Mutating a minibinder against a YCII-related protein

The target was a YCII-related domain-containing protein from Helicobacteraceae, or possibly one domain of it.

Target sequence: MGNLFVCLVNYTKPLEEVLQKLDAHRAYLKKGYDKGILLASGARIPRDGGIIIGKFANKDEALSFSQADPFTQHNLARYEIFEFEPILHAQILTDFLKQ

The starting binder was a helical design of 91 residues: SEEAVRELREGLGRVRAKLDEVERLLNAGEADPRKAMARLRAILAELDGLVSKYNNYIDDESVATINRLEKYLARLLKQAREMAEEEERRR

Here is the predicted structure of the unmutated complex.
């Protein structure tokens, strides 16, 4: 059973610059959803960044994922990554956490 | 469903109409740039809400429209910010 990762995607540029690459960012995240590694993502409230929640084999894979994000590649955001063991979780997450 | 796709397209149209009004006011010099920025952020939240509510019904045409509206929002936000900064420099 793997750990969960909470990624804070902290904008480092004005929102209008971030919006210019939002389509590329969404296309990138779709690949993660298609692989079954992402659980949820969205803009924070207030919108100073986003949150991505997923599973990775280890911290290095989470870092590689963050570095390939178009937001990171274009210096629009910086990831802050927290790994945790989901000792307690809702039953609906059981299958996601197993594989 | 066909109803969900129609509702999404109608919502995107309302977002576009609101952006057109903000652009008109900014270009005419009739808008407070700081209030325009707040308005634009509210419109972005409305667009995000449509994407979230209809996530499973977004067809290719709607994807293109959403992308276009986001770039339109970005352009107007930049315009309003530059106008607000210029007003502050004049003081």
């Amino acid at each position: 059973m793997g750990n969960l990762f909470v990624c804070l995607v902290n904008y480092t540029k004005p929102l209008e610059e971030v919006l210019q690459k939002l389509d590329a960012h969404r296309a990138y995240l779709k690949k993660g959803y298609d692989k079954g590694i992402l659980l949820a993502s969205g803009a924070r409230i207030p919108r100073d960044g986003g949150i991505i929640i997923g599973k990775f084999a280890n911290k290095d894979e989470a870092l590689s994922f963050s570095q390939a994000d178009p937001f990171t590649q274009h210096n629009l955001a910086r990831y802050e990554i927290f790994e945790f063991e989901p000792i307690l979780h809702a039953q609906i997450l059981t299958d996601f956490l197993k594989q | 469903s066909e109803e969900a796709v129609r509702e999404l397209r109608e919502g995107l149209g309302r977002v576009r109409a609101k952006l057109d009004e903000v652009e008109r006011l900014l270009n005419a010099g009739e808008a407070d740039p700081r209030k325009a920025m707040a308005r634009l952020r509210a419109i972005l939240a409305e667009l995000d809400g449509l994407v979230s509510k209809y996530n499973n019904y977004i067809d290719d045409e709607s994807v293109a429209t959403i992308n276009r509206l986001e770039k339109y929002l970005a352009r107007l936000l930049k315009q309003a910010r530059e106008m607000a900064e210029e007003e502050e420099r004049r003081r």

The site was mostly helical, combining the target's hydrophobic Leu15, Leu19 and Leu22 with polar Glu16, Gln20, Asp23 and Arg26, plus Ala43 on a strand and Arg47 in a loop. The binder faced it with helices 2 and 3. All structures and outcomes here were computed, and none was measured.

Trial 1 was V63M, on binder helix 3, where Val63 had no consistent contact with the target. The sequence containing V63M was predicted to bind more tightly and became the incumbent. Met63 lay against target Arg26, and binder Asn67 gained a hydrogen bond to the same arginine. The longer side chain probably bridged a gap that valine could not.

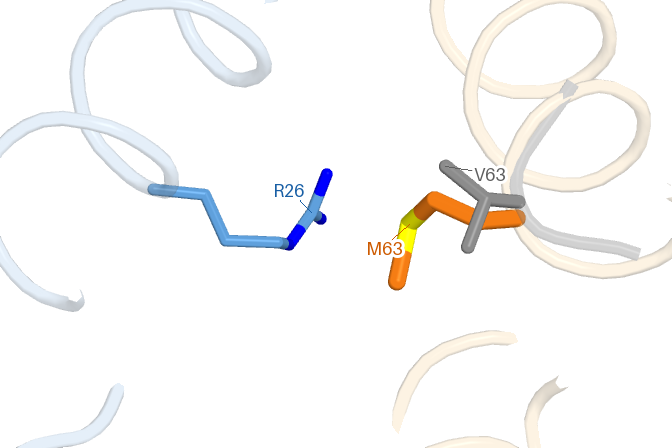
V63M beside target Arg26, with the old side chain in gray, the new one in orange and the target's residues in blue. In every panel, a dashed line is a polar contact in that particular model; the description keeps to bonds found in a majority of the models.

Trial 2, L44W, changed a helix 2 leucine that nestled against target Leu15, Leu19 and Arg47. Following L44W, the modelled complex showed severely impaired binding. Tryptophan reached the same partners, but binder Met63 and Asn67 lost their hold on target Arg26. Its bulk may have disturbed the fit further along the interface.

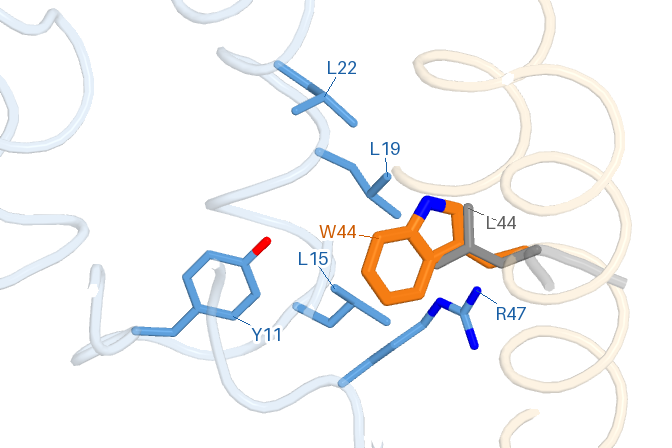
L44W with target Tyr11, Leu15, Leu19, Leu22 and Arg47.

Trial 3, E70R, replaced a helix 3 glutamate that touched target Leu22 and formed a salt bridge with target Arg26. Predicted affinity went down sharply. The binder could not be placed reliably, so repulsion between the two arginines is only a plausible guess.

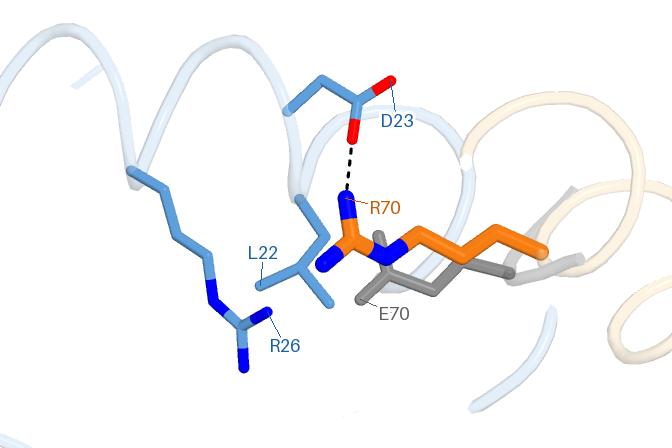
E70R with target Leu22, Asp23 and Arg26.

Trial 4, E70S, put a small polar residue in place of that same salt-bridging glutamate. In summary, the prediction was a roughly neutral change, and Glu70 stayed. Serine only grazed target Leu19, Leu22 and Arg26. That arginine lost binder Met63 and Asn67 but paired with binder Asp48, which may have compensated.

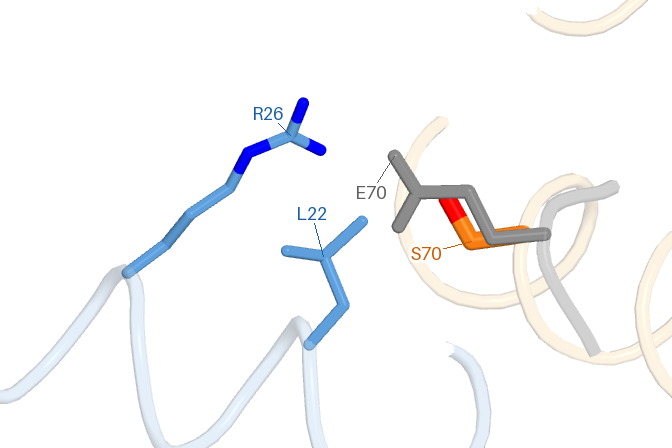
E70S with target Leu22 and Arg26.

Trial 5, K71E, reversed the charge of a helix 3 lysine salt-bridged to target Asp23. Applied to this binder, it was predicted to be highly detrimental. Glu71 found no lasting partner, and contacts from binder Met63 to target Arg26 and binder Ala74 to target Gln20 disappeared. An attraction to the aspartate had probably turned into repulsion.

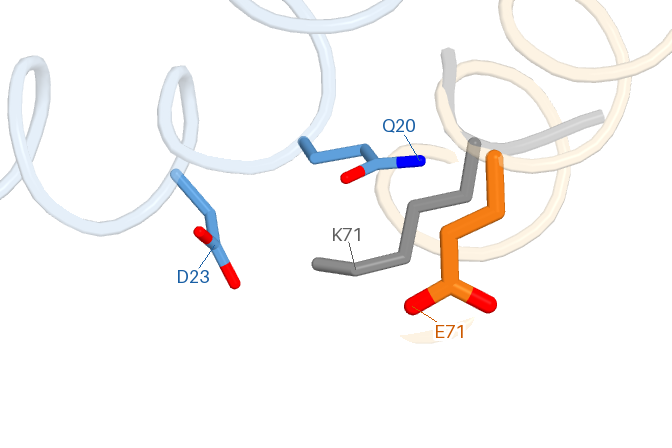
K71E with target Gln20 and Asp23.

Trial 6 was A74N, at a helix 3 alanine tucked against target Glu16, Leu19 and Gln20. The sequence containing it was predicted to bind far more loosely. No dependable binding geometry emerged, though a larger, polar side chain would plausibly struggle in a space suited to a methyl group.

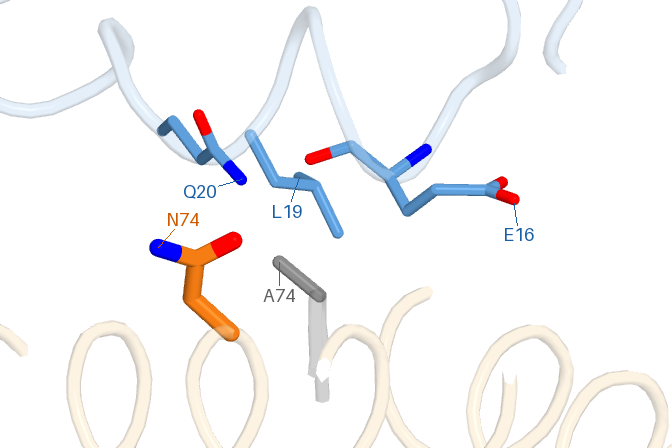
A74N with target Glu16, Leu19 and Gln20.

Trial 7, K71H, returned to the binder lysine paired with target Asp23. Following this mutation, the complex showed impaired predicted binding. Histidine merely brushed target Leu19, Gln20 and Asp23. Being shorter and mostly uncharged at neutral pH, it was probably a poor stand-in for lysine in the salt bridge.

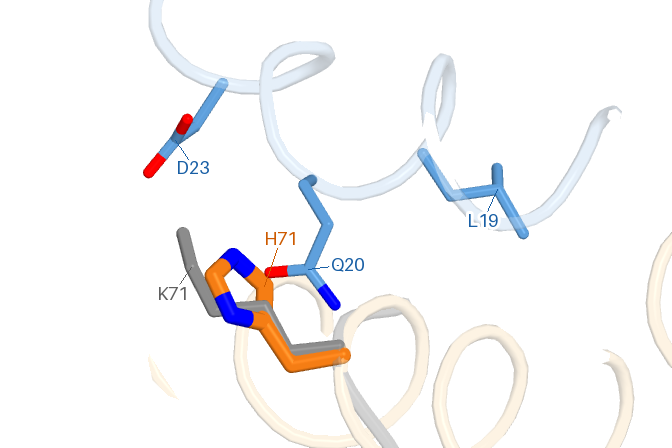
K71H with target Leu19, Gln20 and Asp23.

Trial 8, E70W, put a large aromatic ring where binder Glu70 met target Leu22 and Arg26. Predicted affinity stayed about the same, and the incumbent was kept. Tryptophan spread over target Leu22, Asp23 and Arg26, while binder Met63 and Asn67 let go of that arginine. The added packing may have just offset the lost interactions.

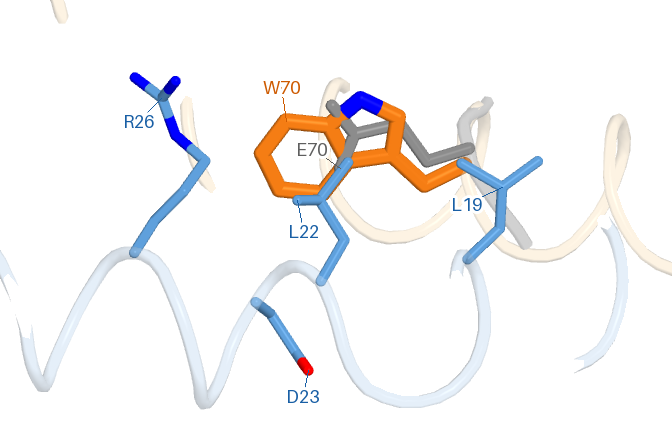
E70W with target Leu19, Leu22, Asp23 and Arg26.

Trial 9, L44I, swapped in an isomer of the binder leucine that contacted target Leu15, Leu19 and Arg47. The computed verdict was a large setback. Isoleucine kept only Arg47, and binder Met63 came away from target Arg26. Taken with the tryptophan result, this suggested that the position needed leucine's shape as well as its hydrophobicity, since isoleucine branches closer to the backbone.

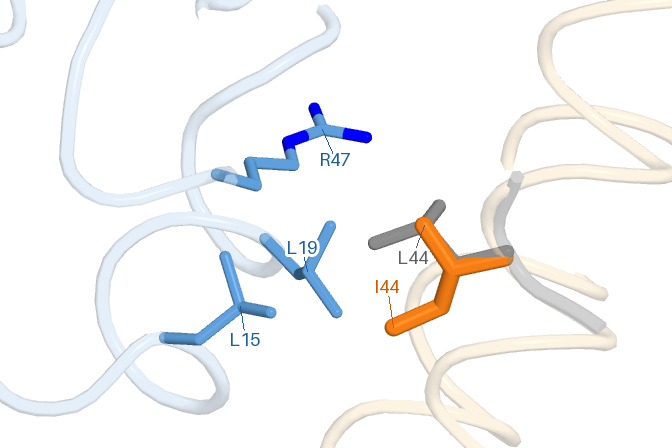
L44I with target Leu15, Leu19 and Arg47.

Trial 10, E70T, again replaced the binder glutamate bridging to target Arg26 and touching target Leu22. It was predicted to be beneficial, making V63M+E70T the incumbent. Threonine rested against target Leu19 and Leu22. As with serine, target Arg26 traded binder Met63 and Asn67 for binder Asp48, so the likely difference was threonine's extra methyl group meeting the leucines.

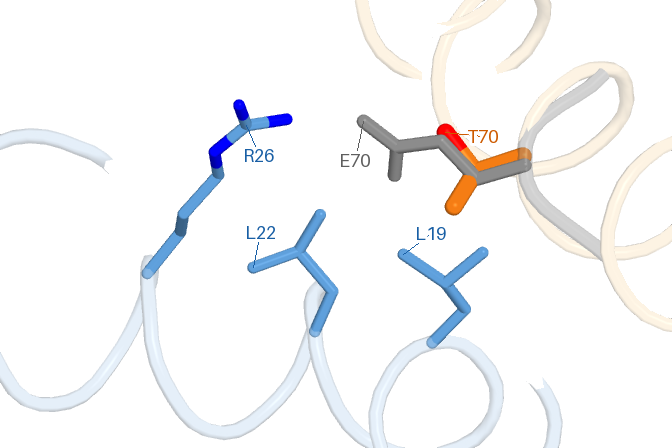
E70T with target Leu19, Leu22 and Arg26.

Trial 11 was L77K, at a helix 3 leucine that leaned on target Leu15. The sequence containing L77K was expected to bind much more loosely. The model gave no trustworthy placement, but putting a charge into a hydrophobic contact is usually costly and may have been so here.

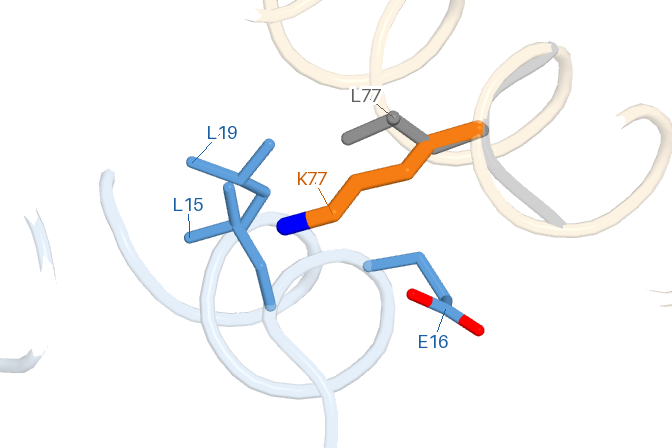
L77K laid onto the earlier design's pose, with target Leu15, Glu16 and Leu19.

Trial 12, V51M, lengthened a helix 2 valine that had no regular partner on the target. Following V51M, the modelled complex showed improved binding, and V51M+V63M+E70T became the incumbent. Met51 settled against target Arg26, which gave up its salt bridge to binder Asp48 and hydrogen-bonded to binder Asn67 and Thr70. Methionine may have held the flexible arginine where those polar groups could reach it.

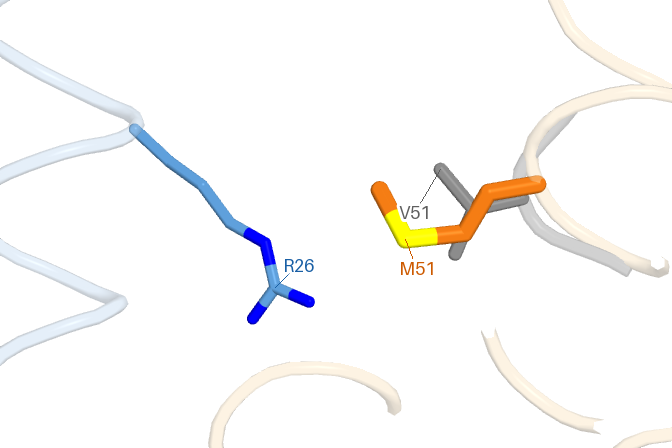
V51M with target Arg26.

Trial 13, V22I, changed the binder's Val22, on helix 1, which made no persistent target contact. Predicted affinity was essentially level, and the mutation was not carried forward. Isoleucine did not engage the target either, which probably explains the lack of effect.

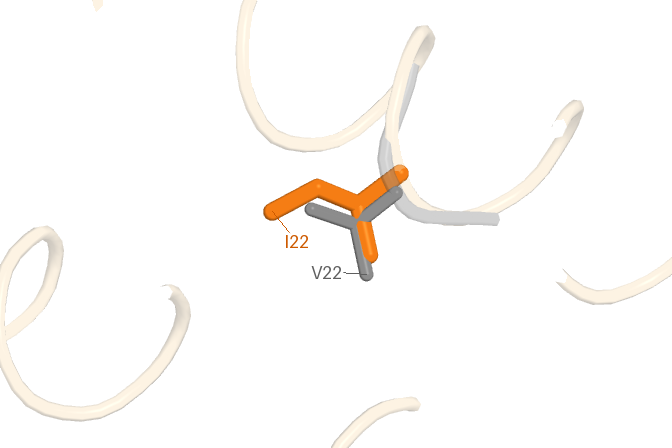
V22I, with no target residue close enough to draw.

Trial 14, K71Q, put a neutral amide in place of the binder lysine bridging to target Asp23. The prediction amounted to a setback. Glutamine hydrogen-bonded to the backbone of target Leu19, but binder Ala74 lost target Gln20, and target Arg26 switched from binder Asn67 and Thr70 back to Asp48. All three replacements pointed to a need for positive charge here, with removal hurting and reversal hurting more.

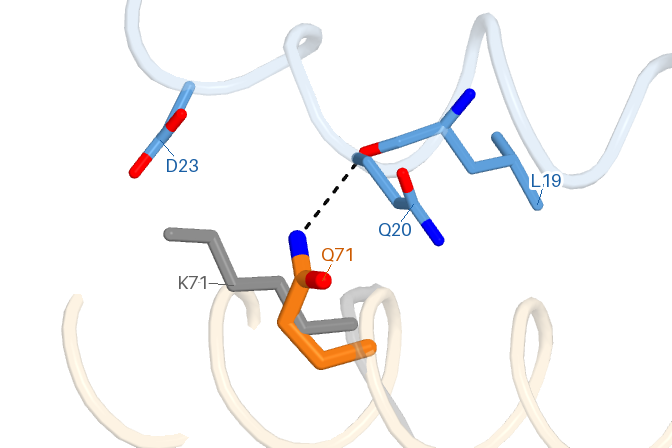
K71Q with target Leu19, Gln20 and Asp23.

Trial 15, V5K, introduced a charge at a helix 1 valine with no stable contact across the interface. Applied to this binder, it was predicted to be about neutral, and Val5 stayed. Lysine also found no target partner, presumably because it lay too far away.

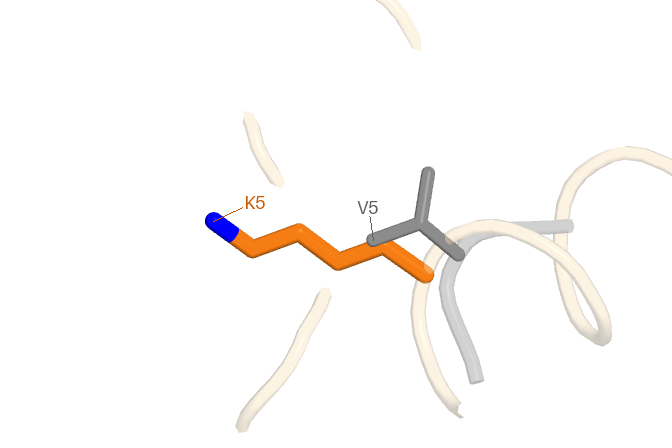
V5K, with no target residue near enough to be shown.

Trial 16, A74Y, enlarged the binder alanine sitting against target Glu16, Leu19 and Gln20. The sequence containing it bound far more loosely in the prediction. Tyrosine touched the same residues, but binder Lys78 lost target Glu16. Together with the asparagine result, this suggested that the helices approached too closely here for a larger side chain.

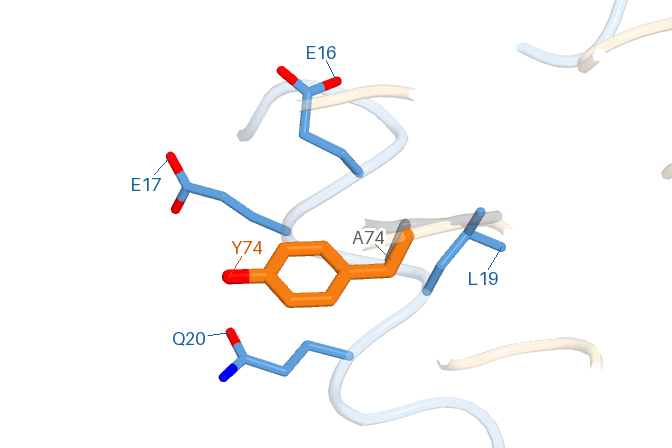
A74Y with target Glu16, Glu17, Leu19 and Gln20.

Trial 17, N67K, changed a helix 3 asparagine that touched target Asp23 and hydrogen-bonded to target Arg26. Following N67K, the complex showed greatly impaired predicted binding. Lysine formed a salt bridge with Asp23, but the binder shifted. Its Leu44 left target Leu19 and Arg47 for Glu16, and its Arg41 lost target Leu15, while its Asp48 and Met51 came to lie against target Arg47 and Leu19, respectively. The new charge pair apparently could not pay for the rearranged packing.

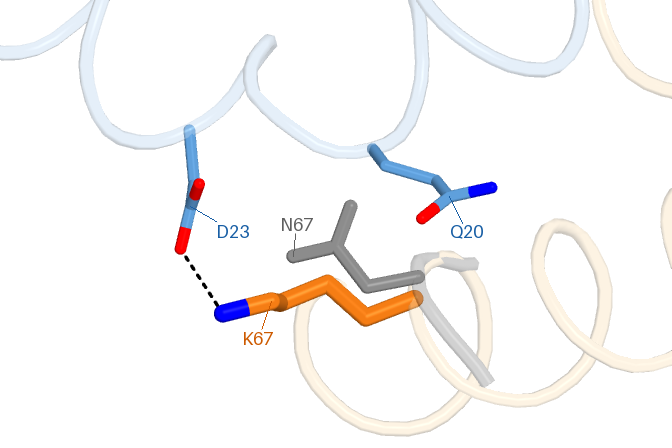
N67K with target Gln20 and Asp23, the old binder laid onto the new pose.

Trial 18, T70S, removed a methyl group from the binder threonine that contacted target Leu19 and Leu22 and hydrogen-bonded to target Arg26. Predicted affinity went down. Serine made only glancing contact with those residues, and the arginine left binder Asn67 for Asp48. This supported the idea that the methyl group gave threonine its advantage.

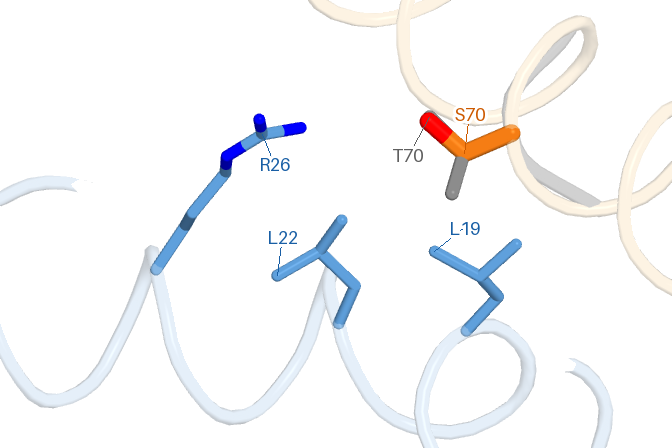
T70S with target Leu19, Leu22 and Arg26.

The best design overall was V51M+V63M+E70T, from trial 12. It was predicted to bind far better than the start, with a confidently modelled interface.

Final sequence: SEEAVRELREGLGRVRAKLDEVERLLNAGEADPRKAMARLRAILAELDGLMSKYNNYIDDESMATINRLTKYLARLLKQAREMAEEEERRR

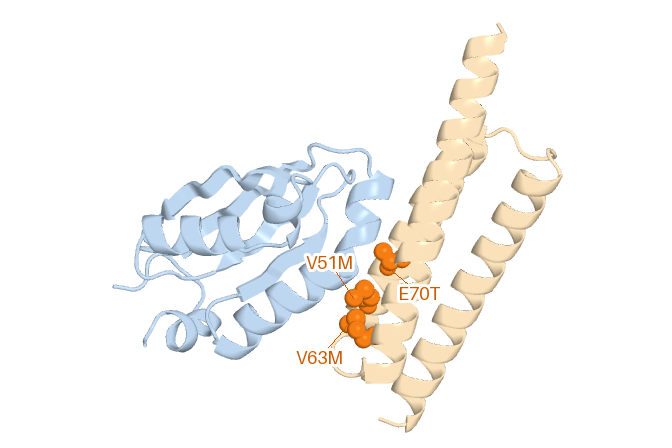
The whole final complex, with the target in pale blue, the binder in pale orange and the side chains that differ from the start as orange spheres.

Against this target, the predictions favored a close hydrophobic fit over its Leu15, Leu19 and Leu22. On the binder, that meant leucine at 44 and 77, a small alanine at 74 and threonine at 70. Around target Arg26, they favored binder Met51 for packing, with Asn67 and Thr70 for hydrogen bonds. Methionine at binder position 63 helped when introduced, but its contact was gone in the final design, so its continuing value was uncertain. Complementary charges completed the interface, pairing binder Lys71 with target Asp23, binder Asp48 with target Arg47 and binder Arg81 with target Glu16, although only the first pair was tested by mutation.

The predictions argued against extra bulk or altered branching at binder position 44, larger residues at 74, loss of the positive charge at 71, and a new positive charge at 67, 70 or 77. They favored preserving the fit against the target's leucines over gaining a salt bridge that displaced it.